# Side-chain replacements in a nanobody against a Haloferax BsuPI domain

The surface this nanobody covers is a set of neighboring β-strands and their flanking loops, where threonines, serines and a valine lie among several glutamates. It belongs to the target, an intracellular proteinase inhibitor BsuPI domain-containing protein from Haloferax. All structures and outcomes here are computed predictions, and real binding may differ.

Target sequence: MFTNRPIVDYLRYASLTVPQSISPGEQFVATLTNESTDSLTTLGKPRYMIQRLVDKGTWRNTIGVRDEYEWSSSEQILAPGDELRWEMELSANDFWGPFQRCTIHTAGTYRFIYWGFSDNDTGIALAAPFEIVE

Starting nanobody: EVQLVESGGGLVQPGGSLRLSCTASGMIYIISRMGWYRQAPGNQRELAATIGRLGTPLYADSVKGRFTISRDKNTVYLQMNSLKPEDTAVYYCHLRIYDRRGIPEDYWGQGTQVTVSS

Here is the predicted structure of the unmutated complex.
């Protein structure tokens, strides 16, 4: 299911790294890092989405959570400096688990969004922008 | 190709100070973490200090309050004050670097001897 949480581009305790730009179909890695001195509790890797910027300054989902998916309650704890990593290939026709591709990925401005921060962070998601360039 | 150049080790009396530096050069996209690990004779290599992209330092308990890590562009510094004989070790610079596709790789320096003896 798509989340309506406020989306921020900066958090004091975590960073989200993506390439500045990729070619269509190029594989890339997104990485979430615990930048704090404390453990960071997350709901795990599947809690991400990808959006595309449309002409009117609004974002449209391009990879989203399937409506019928039932989330597990499993938590994943990141020690300081630990990472979650996603190996991505956006031209793939199929996404498994909680995700589906909602549109084809053409040249444009996109963002990778992680929304799996648990418990004390129910209102936010962290985004990192990237470009797809021909 | 990334290359690391370390400097700043040596021999010092207990209570003294040393400053280590490590500079990365080459094709560098994004440095995620920079830091220092140390290895005393007969021991495994262990964390001394690291500093992340957002500037938050992490220290081993044995060095807190005495060591200060900082980063500036592609250079990481370790200021070591109030040195003790148990700080004697080879100190290895470590950098975790993403390439332009976001793929991480770890780079290690050749090691810098620090000896604290009375």
């Amino acid at each position: 299911m798509f989340t309506n949480r406020p989306i921020v581009d900066y958090l004091r305790y975590a960073s989200l790294t993506v390439p500045q730009s990729i070619s269509p179909g190029e594989q890339f890695v997104a990485t979430l890092t615990n930048e704090s001195t404390d453990s960071l509790t997350t709901l795990g890797k599947p809690r991400y989405m990808i959006q595309r910027l449309v002409d009117k300054g609004t974002w449209r989902n391009t990879i989203g959570v399937r409506d019928e998916y039932e989330w597990s309650s499993s938590e994943q704890i990141l020690a300081p400096g630990d990472e979650l990593r996603w190996e991505m290939e956006l031209s793939a026709n199929d996404f498994w688990g909680p995700f589906q591709r909602c549109t084809i990925h053409t040249a444009g401005t996109y963002r990778f969004i992680y929304w799996g921060f648990s418990d004390n962070d129910t209102g936010i998601a962290l985004a990192a922008p990237f470009e797809i360039v021909e | 190709e990334v290359q690391l150049v370390e400097s700043g080790g040596g021999l010092v009396q207990p209570g003294g100070s040393l400053r280590l530096s490590c500079t990365a050069s080459g094709m560098i996209y994004i440095i995620s973490r920079m830091g220092w690990y140390r290895q005393a004779p007969g021991n495994q290599r262990e964390l001394a200090a690291t500093i992340g992209r957002l500037g938050t330092p992490l220290y081993a308990d044995s060095v807190k309050g005495r060591f200060t890590i900082s980063r500036d562009k592609n250079t990481v510094y370790l200021q070591m004050n109030s040195l003790k004989p148990e700080d004697t070790a080879v100190y290895y610079c470590h950098l975790r670097i993403y390439d332009r596709r976001g793929i991480p790789e770890d780079y290690w320096g050749q090691g810098t001897q620090v000896t604290v003896s009375s």

Numbering is sequential along each chain, without an antibody scheme. Every replacement is in the binder, and each mutant is compared with the baseline, the best design so far.

## I30L+L54R

Basically, I30L+L54R pushes predicted binding upward. In CDR2, Leu54 rests against target Ser15 and Glu35. The longer Arg54 also reaches target Tyr10 and Arg12 and hydrogen-bonds to the backbone of Leu11 and Ala14, although binder Thr56 loses its bond to Glu35. Position 30 in CDR1 only grazes target Thr17 either way. Arginine's reach may help, but the replacements are not separated. Both enter the baseline.

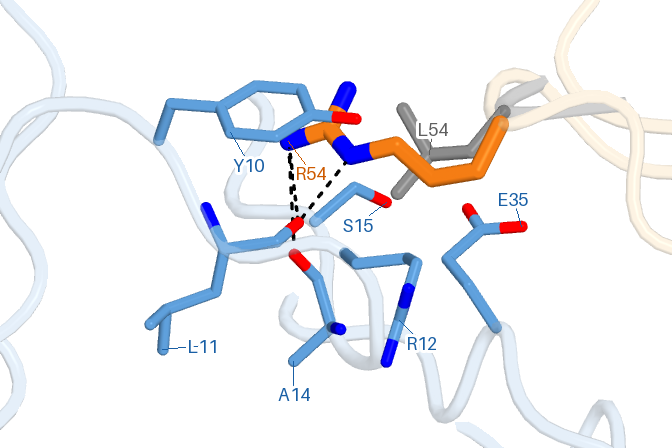
L54R beside target Tyr10, Arg12, Ser15 and Glu35, with the old side chain gray, the new one orange and target residues blue. Here and below, any dashes link polar atoms that lie close in one sampled model; the discussion ignores those that don't recur across predictions.

## T56V+I103Y

For T56V+I103Y, the predicted call is better. Ile103 in CDR3 scarcely meets target Val29, whereas Tyr103 lies against both Phe28 and Val29, a plausible nonpolar seat for its ring. Val56, like the threonine before it, only skims the target loop around Glu35. Both replacements are kept.

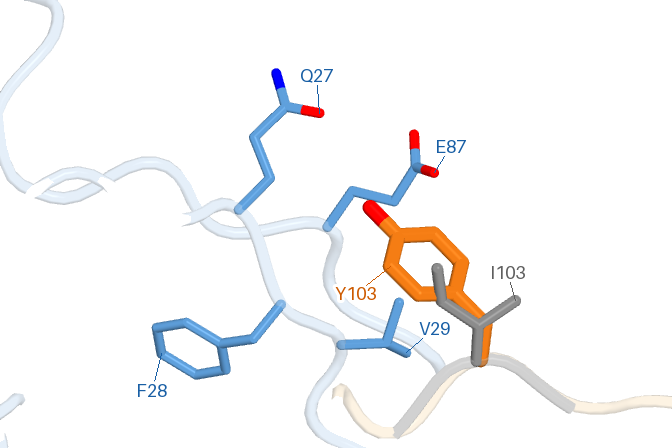
I103Y with target Phe28 and Val29.

## G52R+P104E

In summary, G52R+P104E is a large predicted setback. The mutant has no reliable placement on the target, so its contacts cannot be read. In the baseline, Gly52 lies near target Glu35 and Pro104 against target Arg85. Adding opposite charges looks attractive, but arginine may fit poorly here, and losing proline may loosen CDR3.

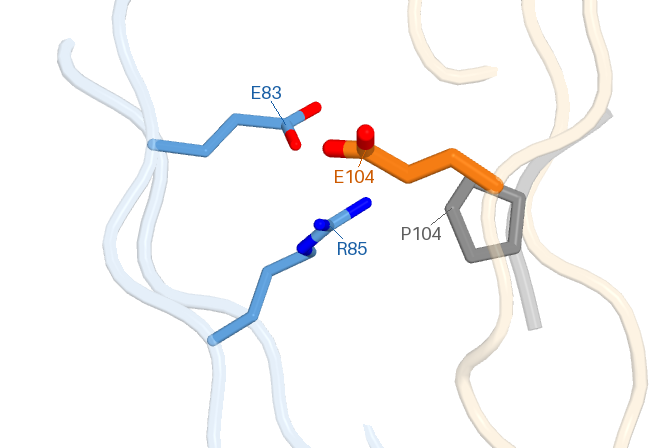
P104E overlaid on the earlier design's pose, near target Glu83 and Arg85.

## R101M+G102I

When introduced into this binder, R101M+G102I is expected to impair binding severely. Baseline Arg101 lies against target Glu26 and pairs backbone to backbone with Val29. Methionine removes the positive charge, while branched isoleucine may restrict a conformation that glycine allows. The model finds no convincing arrangement in which to check either idea.

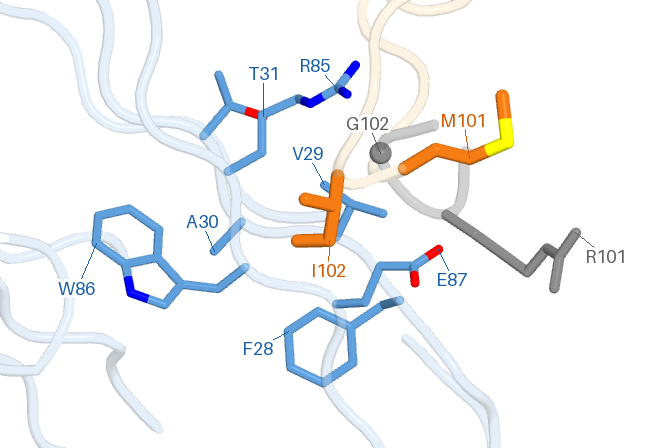
R101M+G102I overlaid on the earlier design's pose, near target Phe28, Val29 and Thr31.

## Y29M+V56L

Predicted binding of Y29M+V56L shows a large loss relative to the baseline. Tyr29 in CDR1 hydrogen-bonds to the backbone of target Gln20, while Met29, with no hydroxyl, makes no lasting contact. Binder Arg33 also loses its salt bridge to target Glu35. New packing of Leu56 on target Ser36 and Arg101 on target Phe28 apparently cannot compensate.

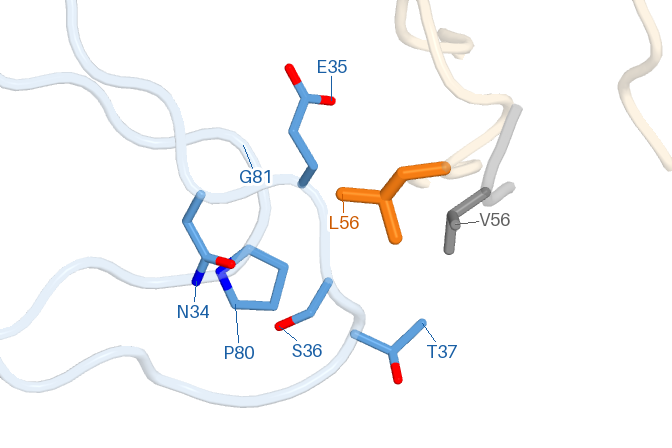
V56L with target Glu35, Ser36 and Thr37.

## I97S+Y103T

Mutant I97S+Y103T has much lower predicted affinity than the baseline. Small Thr103 merely brushes target Val29, giving up the ring's packing there and on Phe28. Binder Arg101 gains a bond to the target Gln27 backbone, but Arg53 loses its backbone bond to target Glu35. Position 97 makes no stable target contact in either form, so any effect there is probably indirect.

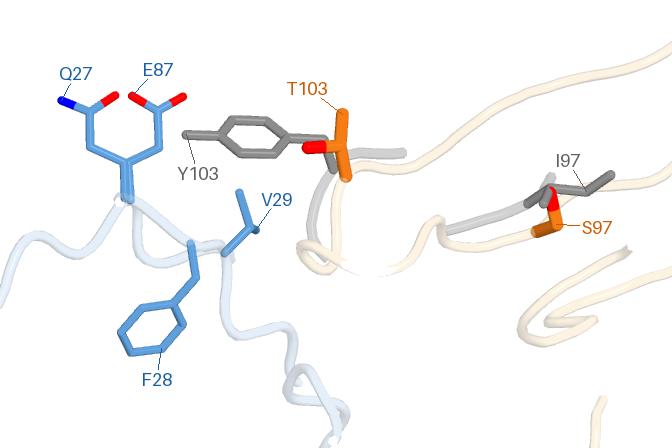
Y103T+I97S, with target Gln27, Phe28 and Val29.

## R33T+R54L

Basically, R33T+R54L pushes predicted binding far downward. Threonine cannot reproduce Arg33's salt bridge to target Glu35, and leucine cannot make Arg54's side-chain bonds to the target backbone. Removing both positive charges near a glutamate may be costly, but the modelled complex is too uncertain to show how.

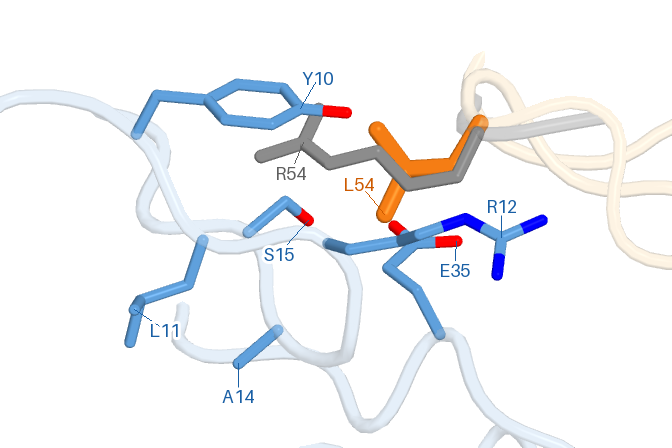
R54L overlaid on the earlier design's pose, near target Leu11, Ala14 and Glu35.

## R54L+P104W

For R54L+P104W, the predicted call is much worse. Leu54 touches target Arg12 and Glu35 but lacks arginine's bonds to Leu11 and Ala14. Trp104 sits against target Arg85 as proline does, gaining no new partner, and binder Arg96 is no longer close to that like charge. These contacts do not establish which replacement is responsible.

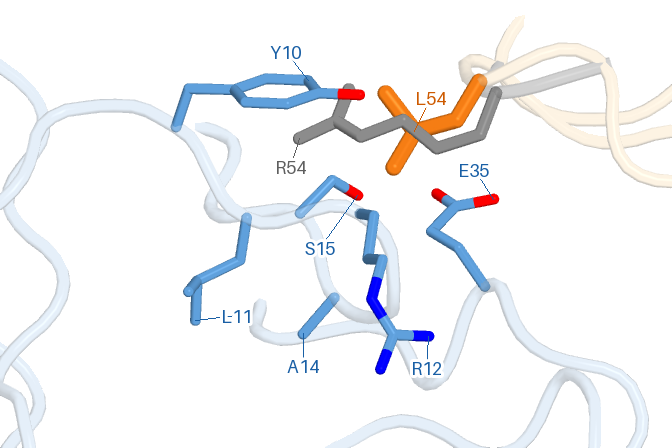
R54L with target Leu11, Arg12, Ala14 and Glu35.

## G52L+R54L

In summary, G52L+R54L is a predicted improvement. Leu52 packs against target Glu35 and Gly81, where glycine offers almost nothing. Leu54 contacts target Ser15 and Glu35 and bonds to the latter through its backbone, while Val56 also settles against Glu35. Binder Arg33 trades that glutamate for a salt bridge to target Glu83 and a bond to the Gly81 backbone.

Since R54L also occurs in two losing mutants, its effect seems to depend on context. Here, nonpolar side chains may suit the hydrocarbon stem of Glu35. This mutant becomes the baseline.

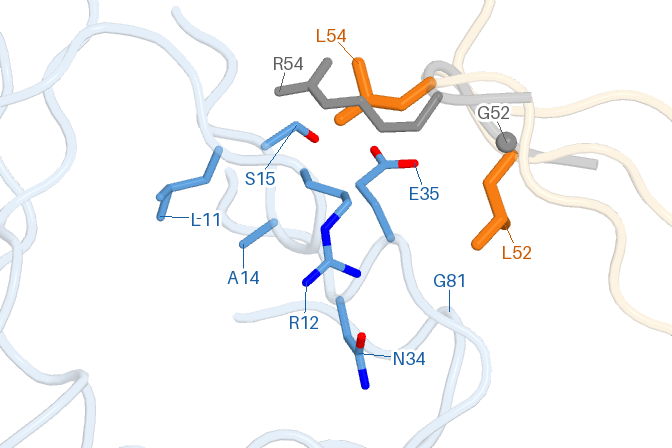
R54L+G52L with target Ser15, Glu35 and Gly81.

## L52F+L58F

When introduced, L52F+L58F has essentially no effect on predicted binding. Phe52 keeps leucine's partners and adds target Pro80, and Phe58 covers target Thr37 and Pro80 as Leu58 does. Binder Val56, however, loses its packing on target Glu35 and Ser36, so gains and losses may cancel. The baseline stands.

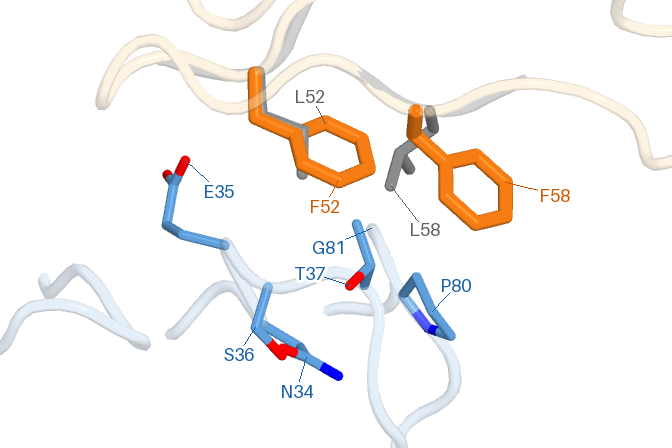
L52F+L58F with target Glu35, Thr37, Pro80 and Gly81.

## R96K+G102Y

Modelled binding of R96K+G102Y falls far below the baseline. Lys96 preserves the salt bridge to target Glu83. Tyr102 reaches target Thr17, Val18 and Pro19, but binder Tyr98 loses its packing on target Thr17 and Thr31. The new ring may be crowding its CDR3 neighbor.

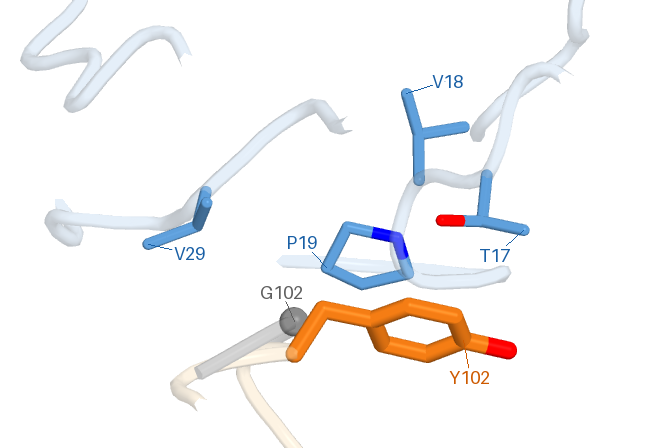
G102Y with target Thr17, Val18 and Pro19.

## R96Y+G102L

Mutant R96Y+G102L has lower predicted affinity than the baseline. Tyr96 exchanges the salt bridge for hydrogen bonds to target Glu83 and Arg85. Leu102 covers target Thr17, Val18, Pro19 and Val29, while binder Tyr98 again leaves target Thr31. Added contact at position 102 thus seems to come at a neighbor's expense.

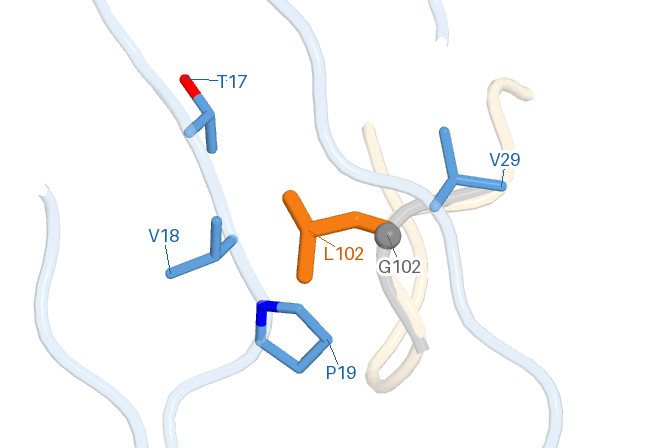
G102L with target Thr17, Val18, Pro19 and Val29.

## R33W+Y98T

Basically, R33W+Y98T pushes predicted binding steeply downward. Trp33 still touches target Gly81 but loses arginine's hydrogen bond there and its salt bridge to Glu83. Thr98 only grazes target Thr17, whereas tyrosine spans Thr17 and Thr31 and bonds to Glu83. Stripping that carboxylate of both partners is a plausible cause.

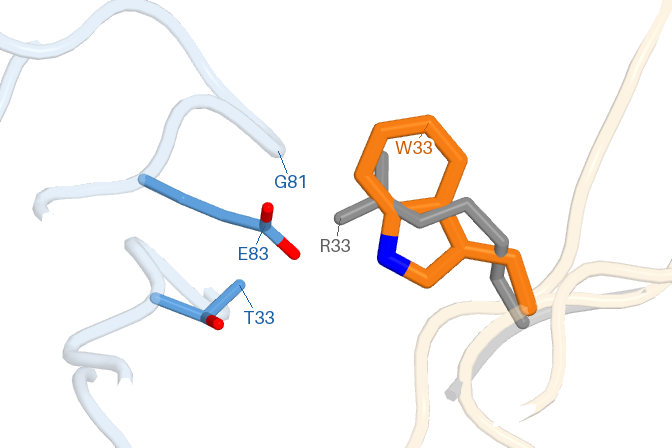
R33W with target Thr33, Gly81 and Glu83.

## R53H+Y98N

For R53H+Y98N, the predicted call is no real difference. His53 keeps the bond to target Glu35, which uses the binder's backbone and needs no particular side chain. Asn98 gives up tyrosine's packing and its bond to target Glu83 but hydrogen-bonds to Thr17, which may compensate. Neither replacement is kept.

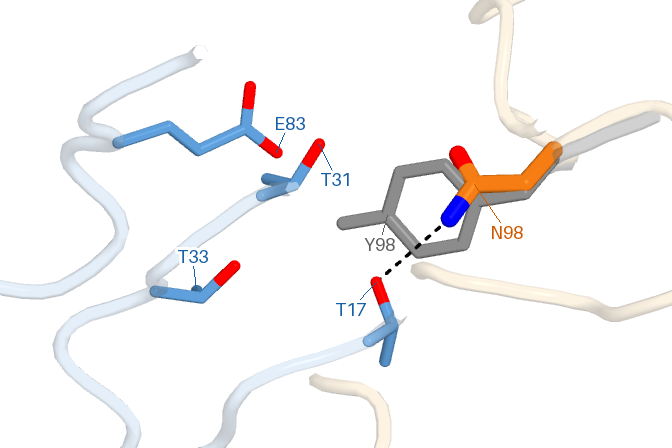
Y98N with target Thr17, Thr31 and Glu83.

## L52H+P57T

In summary, L52H+P57T is a major predicted setback. His52 hydrogen-bonds to target Glu35 in place of leucine's packing, yet binder residues 53 and 54 lose their backbone bonds to that glutamate, and Val56 leaves target Ser36. Position 57 stays in marginal contact with target Thr37. Either the polar ring or the missing proline could be unsettling CDR2.

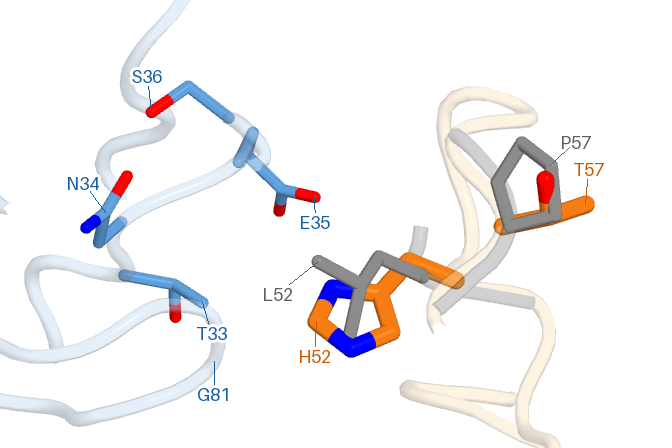
L52H+P57T with target Glu35, Ser36 and Gly81.

## L58N+R96L

When introduced, L58N+R96L is expected to impair binding greatly. Polar Asn58 abandons leucine's seat on target Thr37 and Pro80, and uncharged Leu96 cannot form the salt bridge to target Glu83. Binder Leu54 and Val56 also lose packing. Each replacement seems to remove the chemistry its site favors.

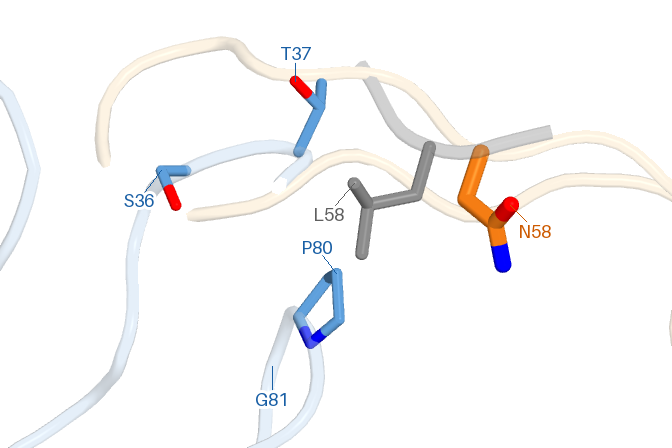
L58N with target Thr37 and Pro80.

## L30H+R101D

Predicted binding of L30H+R101D shows a loss relative to the baseline. Asp101 retains the backbone pairing with target Val29 but puts a negative charge near Glu26, where repulsion is likely. Binder Tyr103 also slips off target Phe28. His30, like leucine, hardly meets target Thr17.

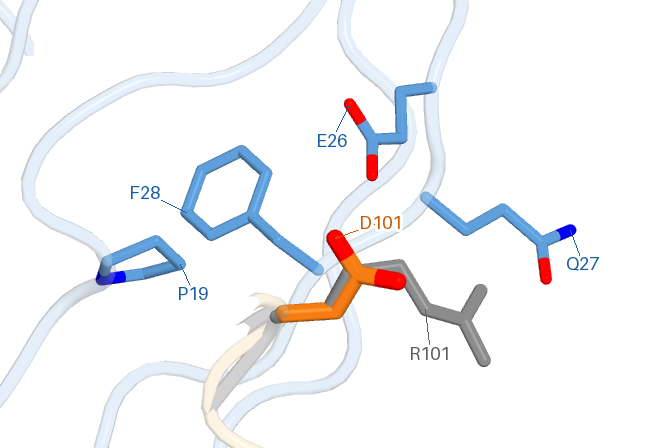
R101D with target Glu26, Gln27 and Phe28.

## R33S+R101D

Mutant R33S+R101D has far lower predicted affinity than the baseline, and no dependable docking emerges. Serine is too short and lacks the charge to take over Arg33's links to target Gly81 and Glu83. Because R101D costs less when paired with L30H, the comparison suggests that Arg33 matters.

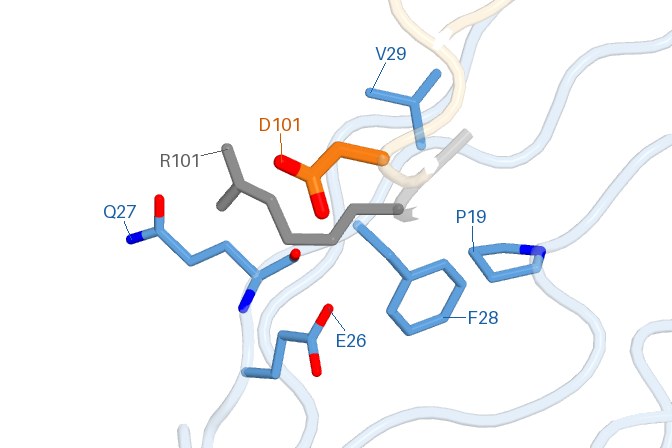
R101D with target Glu26, Phe28 and Val29.

## What the target wants from a binder

The best design carries I30L+G52L+T56V+I103Y, with position 54 restored to leucine. It is predicted to bind far better than the starting nanobody, and its interface is modelled with confidence.

Final sequence: EVQLVESGGGLVQPGGSLRLSCTASGMIYLISRMGWYRQAPGNQRELAATILRLGVPLYADSVKGRFTISRDKNTVYLQMNSLKPEDTAVYYCHLRIYDRRGYPEDYWGQGTQVTVSS

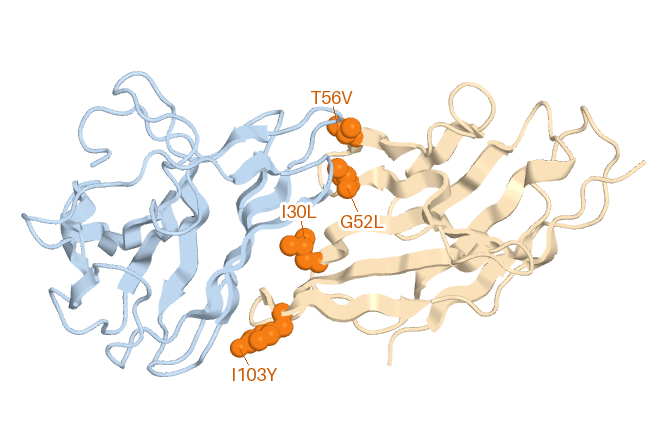
The final complex, with the target pale blue, the binder pale orange and side chains that differ from the start as orange spheres.

Because replacements come in pairs, single-position preferences remain inferences. The predictions favor positive side chains facing the target's glutamates: Arg33 and Arg96 at Glu83, and Arg100 and Arg101 at Glu26. Around target Glu35, Thr37 and Pro80, they favor nonpolar packing from binder Leu52, Leu54, Val56 and Leu58, with the CDR2 backbone bonds intact. Phenylalanines at 52 and 58 are tolerated together, as are His53 and Asn98. Binder Tyr103 suits target Phe28 and Val29, and Tyr29 supplies a hydroxyl for the target Gln20 backbone.

The predictions argue against removing Arg33, placing an acid at 101, enlarging Gly102, or putting polar or charged side chains at 52 and 58. They also favor leaving Pro57 and Pro104 in place, probably to preserve the loop shapes that position the other contacts.